# Minibinder variants against a Micromonospora monooxygenase

The target is the antibiotic biosynthesis monooxygenase from Micromonospora.

Target sequence: MADAAIEAGQRYEDQVLALLPRHGGRVERRLRTDDAGTEVHVIRFDDRAGYEGFLVDPQRVALRAELGDAAPHTQVLEVHEV

Starting binder sequence: DRLVQVTALNVSEAAKEKAARLSAEALRDLGEKRVRKTIIYEDGEPGVTVEVTLEGMLEFFRRYGFRKRASQ

Co-folded model of the target and the binder:
Amino acid sequence: MADAAIEAGQRYEDQVLALLPRHGGRVERRLRTDDAGTEVHVIRFDDRAGYEGFLVDPQRVALRAELGDAAPHTQVLEVHEV
Amino acid sequence: DRLVQVTALNVSEAAKEKAARLSAEALRDLGEKRVRKTIIYEDGEPGVTVEVTLEGMLEFFRRYGFRKRASQ
Repeated sequence: MADAAIEAGQRYEDQVLALLPRHGGRVERRLRTDDAGTEVHVIRFDDRAGYEGFLVDPQRVALRAELGDAAPHTQVLEVHEV
Repeated sequence: DRLVQVTALNVSEAAKEKAARLSAEALRDLGEKRVRKTIIYEDGEPGVTVEVTLEGMLEFFRRYGFRKRASQ
């Protein structure tokens, strides 16, 4: 069922985003499409070291591994004003 | 600086369009400013970098969105 995949994906995102504060990060905006199949997160970190620590956080790694092939497709963009 | 994370259950063209529109909405405060956008792969390595206004977001996702880094 699509609803089960959506719930699992949302639970995963909730848990992963909750790890941000210990790395100096925060979610500034969280948007979701009508069908809940796509989310966009604007995230800010105090510095790049925090982001790098977040990526290798053992809890984040474990949560993603728990989902395996069911993990949502993720694209991250670093955005700078020019 | 900002990281924009986009997650999707599928990567169809319709999903890419939704992601682009939602990303532009999330970054509306930048308006017509030019911004540098760099794809960050899952291992943290930077990938493709472009400098465009936000109006080019759909083209960016259509060309570069959700692509995996090629084997090295």

Every structure here, and every gain, loss or lack of change, is computed rather than measured.

## Trial 1: R2→L and F66→L

Binder R2, in the first strand, lies against target V42 and the like-charged R44 and pairs its backbone with V79. Binder F66, in a loop, covers target H73, T74 and Q75. With leucine at both positions, the modelled interaction gets weaker. The variant has no reliable placement on the target, so its contacts cannot be read, and neither swap can be blamed alone.

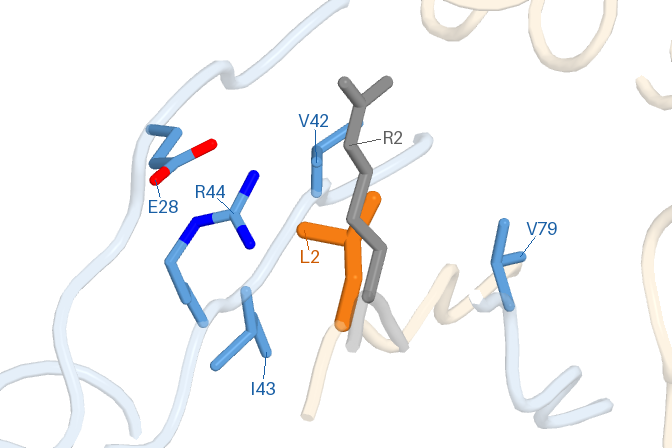
R2→L, with the old side chain in gray, the new one in orange, and target E28, V42, I43, R44 and V79 in blue. Each close-up shows one of several predicted models, with close polar atoms joined by dashes; the text goes by what most predictions agree on, which may be fewer bonds.

## Trial 2: R34→K

In the binder's second strand, R34 shares a backbone hydrogen bond with target V82. Lysine leaves the modelled interaction about the same, and the starting design stays in place. K34 makes no lasting contact with the target, which suggests that this bond at the end of the strand contributes little.

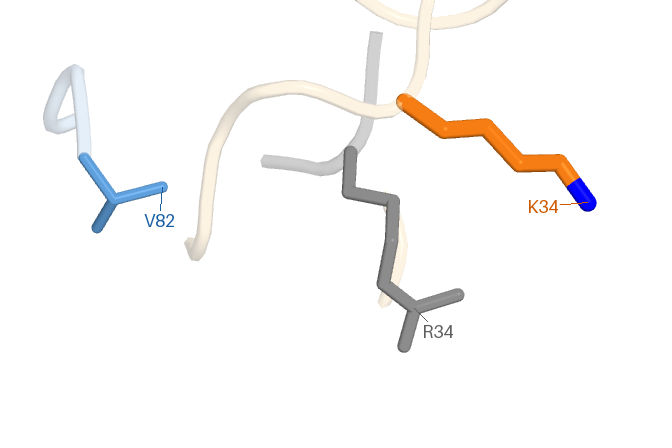
R34→K beside target V82.

## Trial 3: L9→A

Binder L9, just past the first strand, touches target I6 and G37. The modelled interaction is essentially unchanged with alanine, and the swap is not kept. A9 gives up the packing but retains a backbone hydrogen bond to target G37, so the larger side chain seems dispensable.

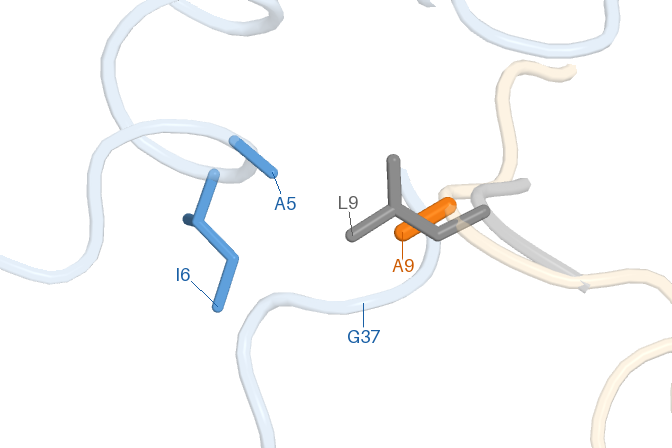
L9→A with target A5, I6 and G37.

## Trial 4: V4→T

Binder V4, in the first strand, pairs its backbone with target L77. Threonine makes the modelled interaction stronger, and this variant becomes the best design so far.

The binder shifts: T4 hydrogen-bonds to target R44, rests against R44 and V79, and now pairs its backbone with V79. Binder L3 and Q5 gain backbone bonds to target F45 and I43, respectively, while binder D1 leaves target H80. Threonine replaces one of valine's methyl groups with a hydroxyl, and the benefit may come from that polar group, the altered strand pairing or both.

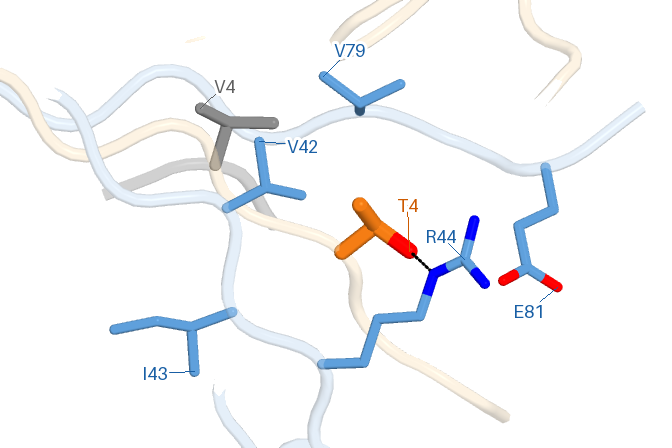
V4→T among target V42, I43, R44, V79 and E81, with the old binder laid onto the new pose.

## Trial 5: D1→M

In the T4 design, binder D1 only grazes target D46, D47 and R48. With methionine there, the modelled interaction gets much weaker, so the T4 design stands.

M1 bonds to the backbone of target F45 and lies against R48, Y51 and E78. The binder moves again, however, losing the backbone bond from L3 to target F45 and the contacts from T4 to target R44. The new packing may not repay the loss of the arrangement that suits threonine.

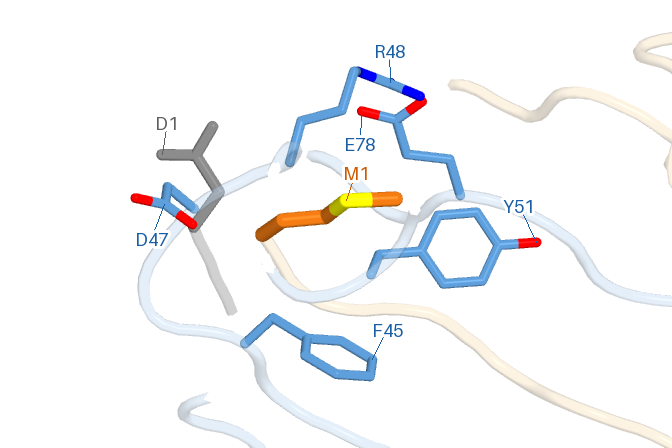
D1→M near target F45, D47, R48, Y51 and E78, with the old binder superimposed on the new pose.

## Trial 6: D1→M and K37→L

Binder D1 again starts with only marginal contact, while K37, in the second strand, lies across target L77 and V79. Together the swaps give a stronger modelled interaction, and both join T4 in the best design so far.

M1 makes the same contacts as in trial 5, T4 again leaves target R44 as the pose shifts, and L37 sits against target V79. Only K37→L separates the two variants, so it accounts for the difference when M1 is present. Leucine probably suits this nonpolar patch better than a charged lysine does. Whether M1 itself helps remains unresolved.

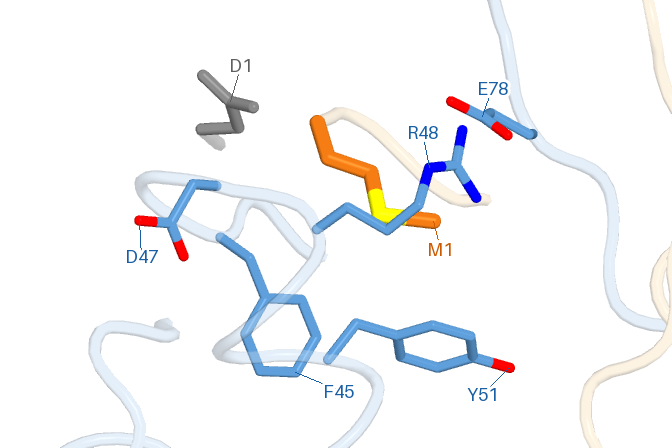
D1→M in the double swap, near target F45, R48, Y51 and E78, with the old binder laid onto the new pose.

## Trial 7: T7→H and A26→D

Binder T7 pairs its backbone with target E39 and touches P72. Binder A26, in the first helix, meets target L31 and makes a backbone hydrogen bond to R29. The modelled interaction weakens sharply, and neither swap is kept. No dependable pose emerges. Histidine could crowd the strand, or aspartate could be unwelcome beside a leucine, but the trial cannot separate these possibilities.

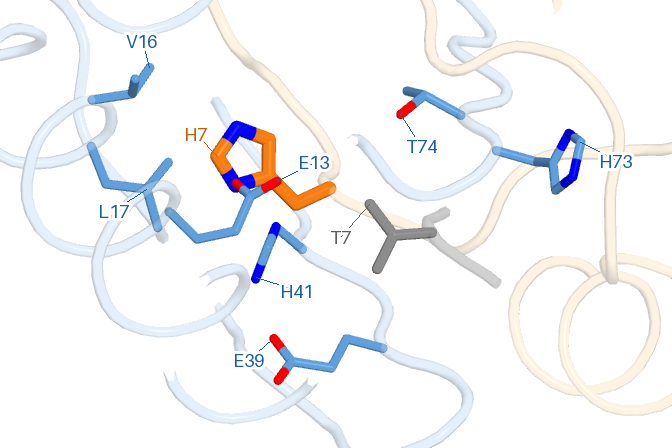
T7→H laid onto the earlier pose, with target residues including E13, E39, H41, H73 and T74.

## Trial 8: L22→H and I39→S

From the binder's first helix, L22 nestles among target L31, R32, T38, E39 and V40. Binder I39 only skims target Q75, V76 and L77. This pair yields a weaker modelled interaction and is set aside.

H22 touches target L31, T33 and V40, S39 stays marginal, and binder L30 and K33 lose contact with target E81. Both swaps put polar groups in place of hydrophobic ones, so either may loosen packing against the target or within the binder.

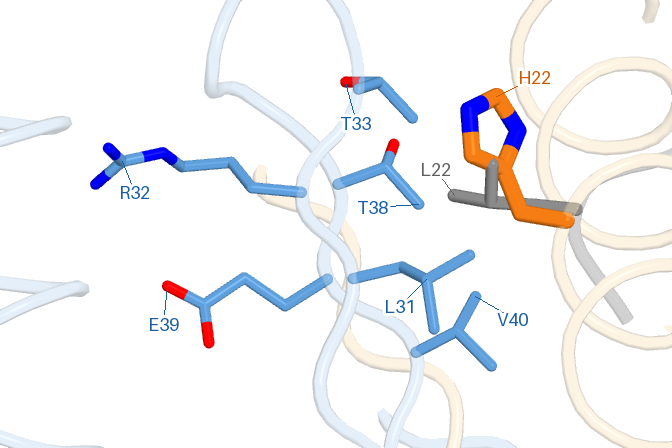
L22→H against target L31, R32, T33, T38, E39 and V40.

## Trial 9: R28→D and F66→S

Binder R28 sits near target R29, another positive charge. Binder F66 covers target H73, T74 and Q75, with a backbone hydrogen bond to Q75. The result is a much weaker modelled interaction, and both swaps are dropped.

D28 forms a salt bridge with target R29, whereas S66 has no persistent target contact. Losing the aromatic ring plausibly costs more than the charge pair returns, although neither swap is tested alone.

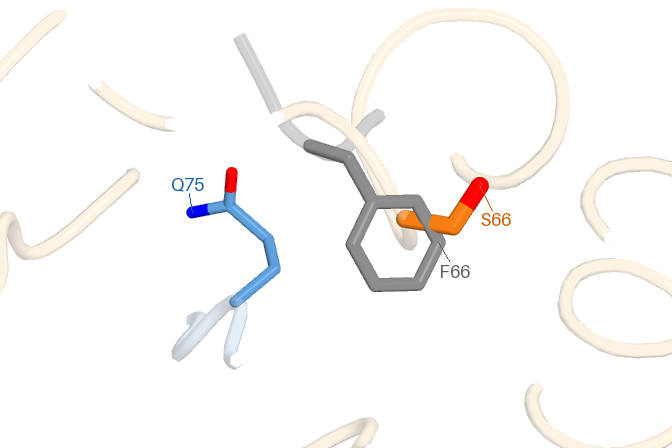
F66→S near target Q75, with the old binder overlaid on the new pose.

## Trial 10: A8→H

A8 ends the binder's first strand with a backbone bond to target H73. Histidine greatly weakens the modelled interaction, so alanine stays.

H8 keeps that bond and adds packing and a hydrogen bond with target T38. Nearby, though, binder Q5 loses its hydrogen bond to target E13, and binder L9 no longer rests on target G37. The bulky ring may push the strand out of its fit despite making contacts of its own.

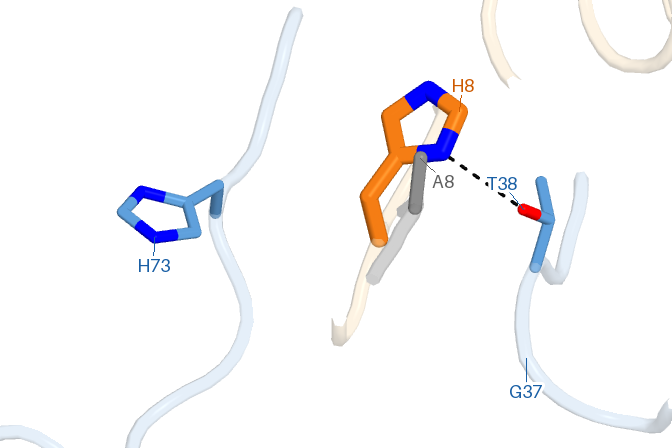
A8→H with target G37, T38 and H73.

## Trial 11: E51→V

Binder E51, in the third strand, leans on target V82. The modelled interaction holds about level with valine, which is not carried forward. The shorter V51 hardly reaches target V82, suggesting that this peripheral contact matters little.

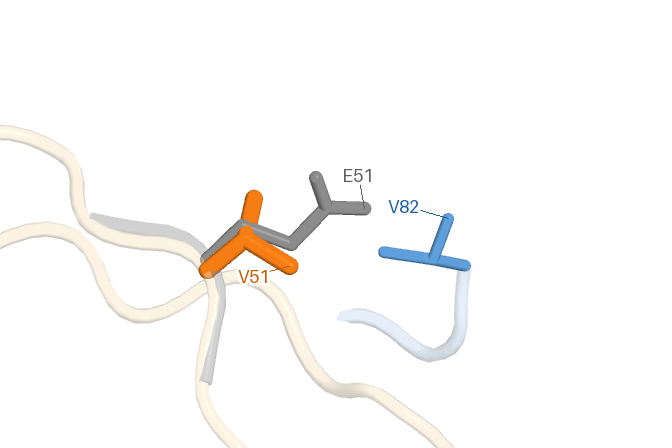
E51→V next to target V82.

## Trial 12: L27→A and R36→K

Binder L27, in the first helix, only brushes target R29, V42 and V79. Binder R36 pairs its backbone with target H80 and lies against V82. After these swaps the modelled interaction is far weaker, and the best design so far is unchanged.

The variant's pose is too uncertain to interpret. L27 may support the binder's own fold, or arginine may cover target V82 better than lysine, but no contacts are available to decide.

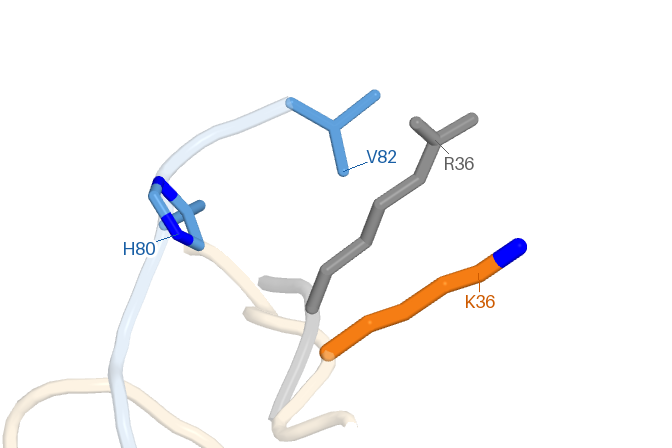
R36→K laid onto the earlier pose, beside target H80 and V82.

## Trial 13: Y64→T

Y64, in the binder's second helix, makes only glancing contact with target Q75. Threonine leaves the modelled interaction much weaker and is not kept.

T64 is just as marginal, so the direct contacts do not explain the result. Farther away, binder Q5 loses its bond to target E13 and binder L22 loses contact with target T38. The tyrosine may help hold the binder in shape.

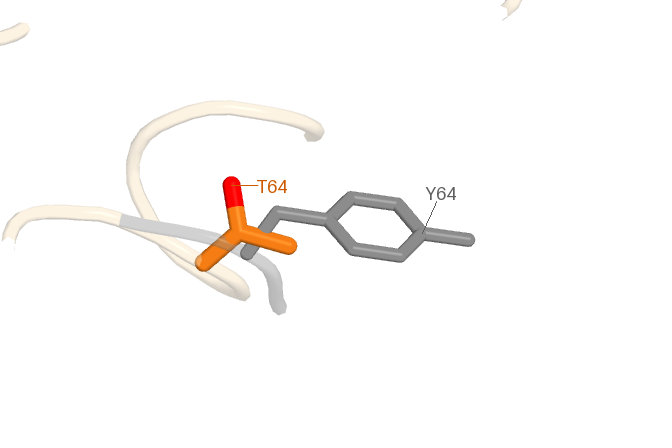
Y64→T, with no target residue close enough to be drawn.

## Trial 14: V11→H and R28→S

Binder V11, in a loop, touches target H73, and binder R28 lies near the like-charged target R29. The modelled interaction gets weaker, so both original residues remain.

H11 hydrogen-bonds to target H73, and S28 scarcely reaches target R29. A new bond and less repulsion look favorable, so the contacts give no clear explanation. Valine's nonpolar packing may be worth more than the bond, or serine may destabilize the helix.

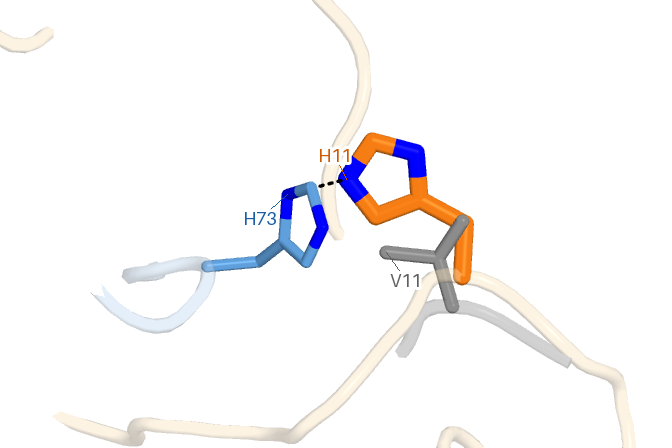
V11→H beside target H73.

## Trial 15: T4→L

In the pose adopted since trial 6, binder T4 pairs its backbone with target L77 and no longer bonds to R44. With leucine the modelled interaction gets stronger, and L4 joins M1 and L37 in the best design so far.

L4 keeps the backbone bond and adds packing against target V40 and L77. Threonine's advantage over valine came in a pose that gave it a polar partner. In this pose, a longer hydrophobic side chain probably fills the space better.

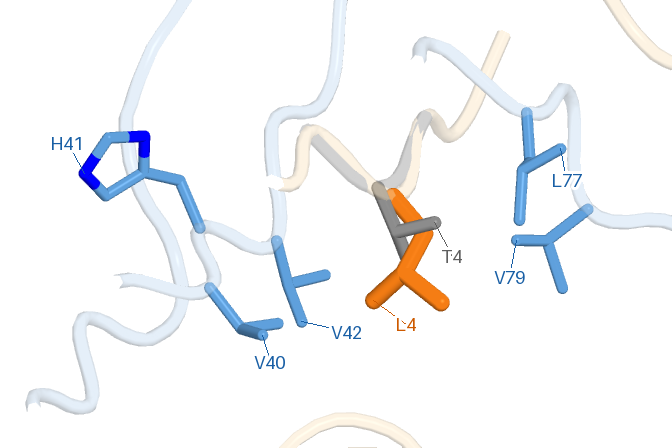
T4→L among target V40, H41, V42, L77 and V79.

## Trial 16: L4→M and K18→I

Binder L4 sits against target V40 and L77. Binder K18, in the first helix, touches target T33 and T38 and forms a salt bridge with D35. A far weaker modelled interaction follows, and the pair is discarded.

The variant cannot be placed with confidence. Isoleucine cannot form the salt bridge, and flexible methionine may fit less snugly than leucine, so either could contribute.

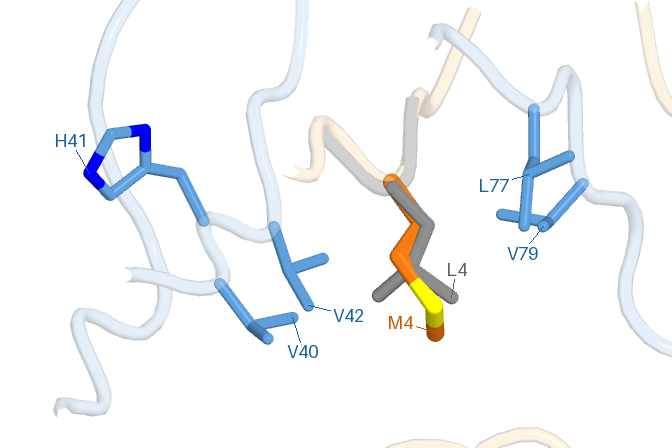
L4→M with target V40, H41, V42, L77 and V79.

## Trial 17: E32→L

Binder E32, in a loop, is close to target E81, which is also negative. Leucine makes no appreciable difference to the modelled interaction and is not adopted. L32 rests against target E81, and binder L30 gains contact with target R29. The original repulsion is probably mild, perhaps because water screens it.

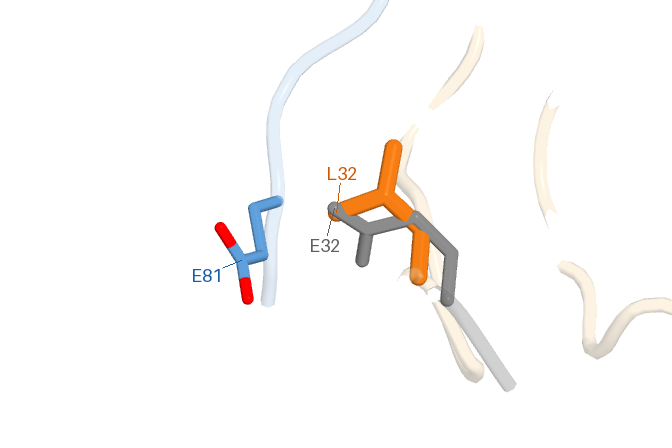
E32→L beside target E81.

## The best design and what the target wants

The best design overall comes from trial 15. It differs from the start by D1→M, V4→L and K37→L, and has a confidently predicted interface and a much stronger modelled interaction.

Final binder sequence: MRLLQVTALNVSEAAKEKAARLSAEALRDLGEKRVRLTIIYEDGEPGVTVEVTLEGMLEFFRRYGFRKRASQ

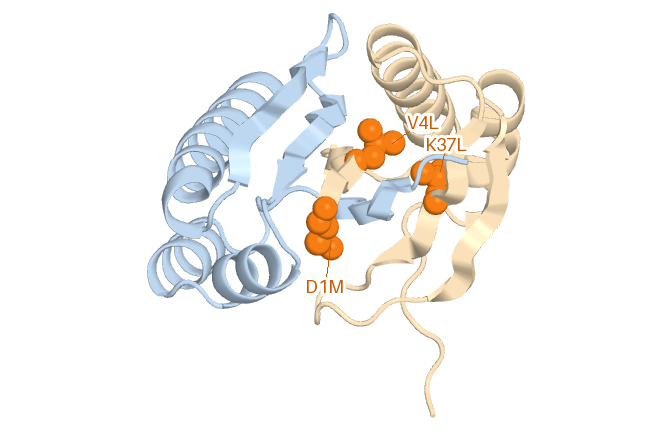
The whole final complex, with the target in pale blue, the binder in pale orange and the side chains that differ from the start as orange spheres.

The predictions favor a binder that joins the target's sheet. Binder residues 1 to 8 pair their backbone with target E39 to F45 on one side and H73 to V79 on the other. Binder R36, T38 and I40 add pairing with target H80, E78 and V76.

On that framework, the favored side chains are largely hydrophobic. The best evidence is for binder L4 against target V40 and L77, and for binder L37 against target L77 and V79. Binder M1 is favored only in company with L37. In the final model, binder L3 and I40 cover target Y51 and V76, binder L22 meets target L31 and V40, and the aromatic binder F66 lies over target H73 to Q75. Binder K18 supplies a positive charge for target D35. Keeping K18, L22 and F66 looks prudent, though each is replaced only alongside another swap.

The predictions also favor a small alanine over histidine at binder position 8, and tyrosine over threonine at 64 despite its slight target contact. Binder positions 9, 32, 34 and 51 tolerate the swaps tried. The main things to avoid appear to be crowding the paired strand and giving up hydrophobic packing for an isolated hydrogen bond or salt bridge.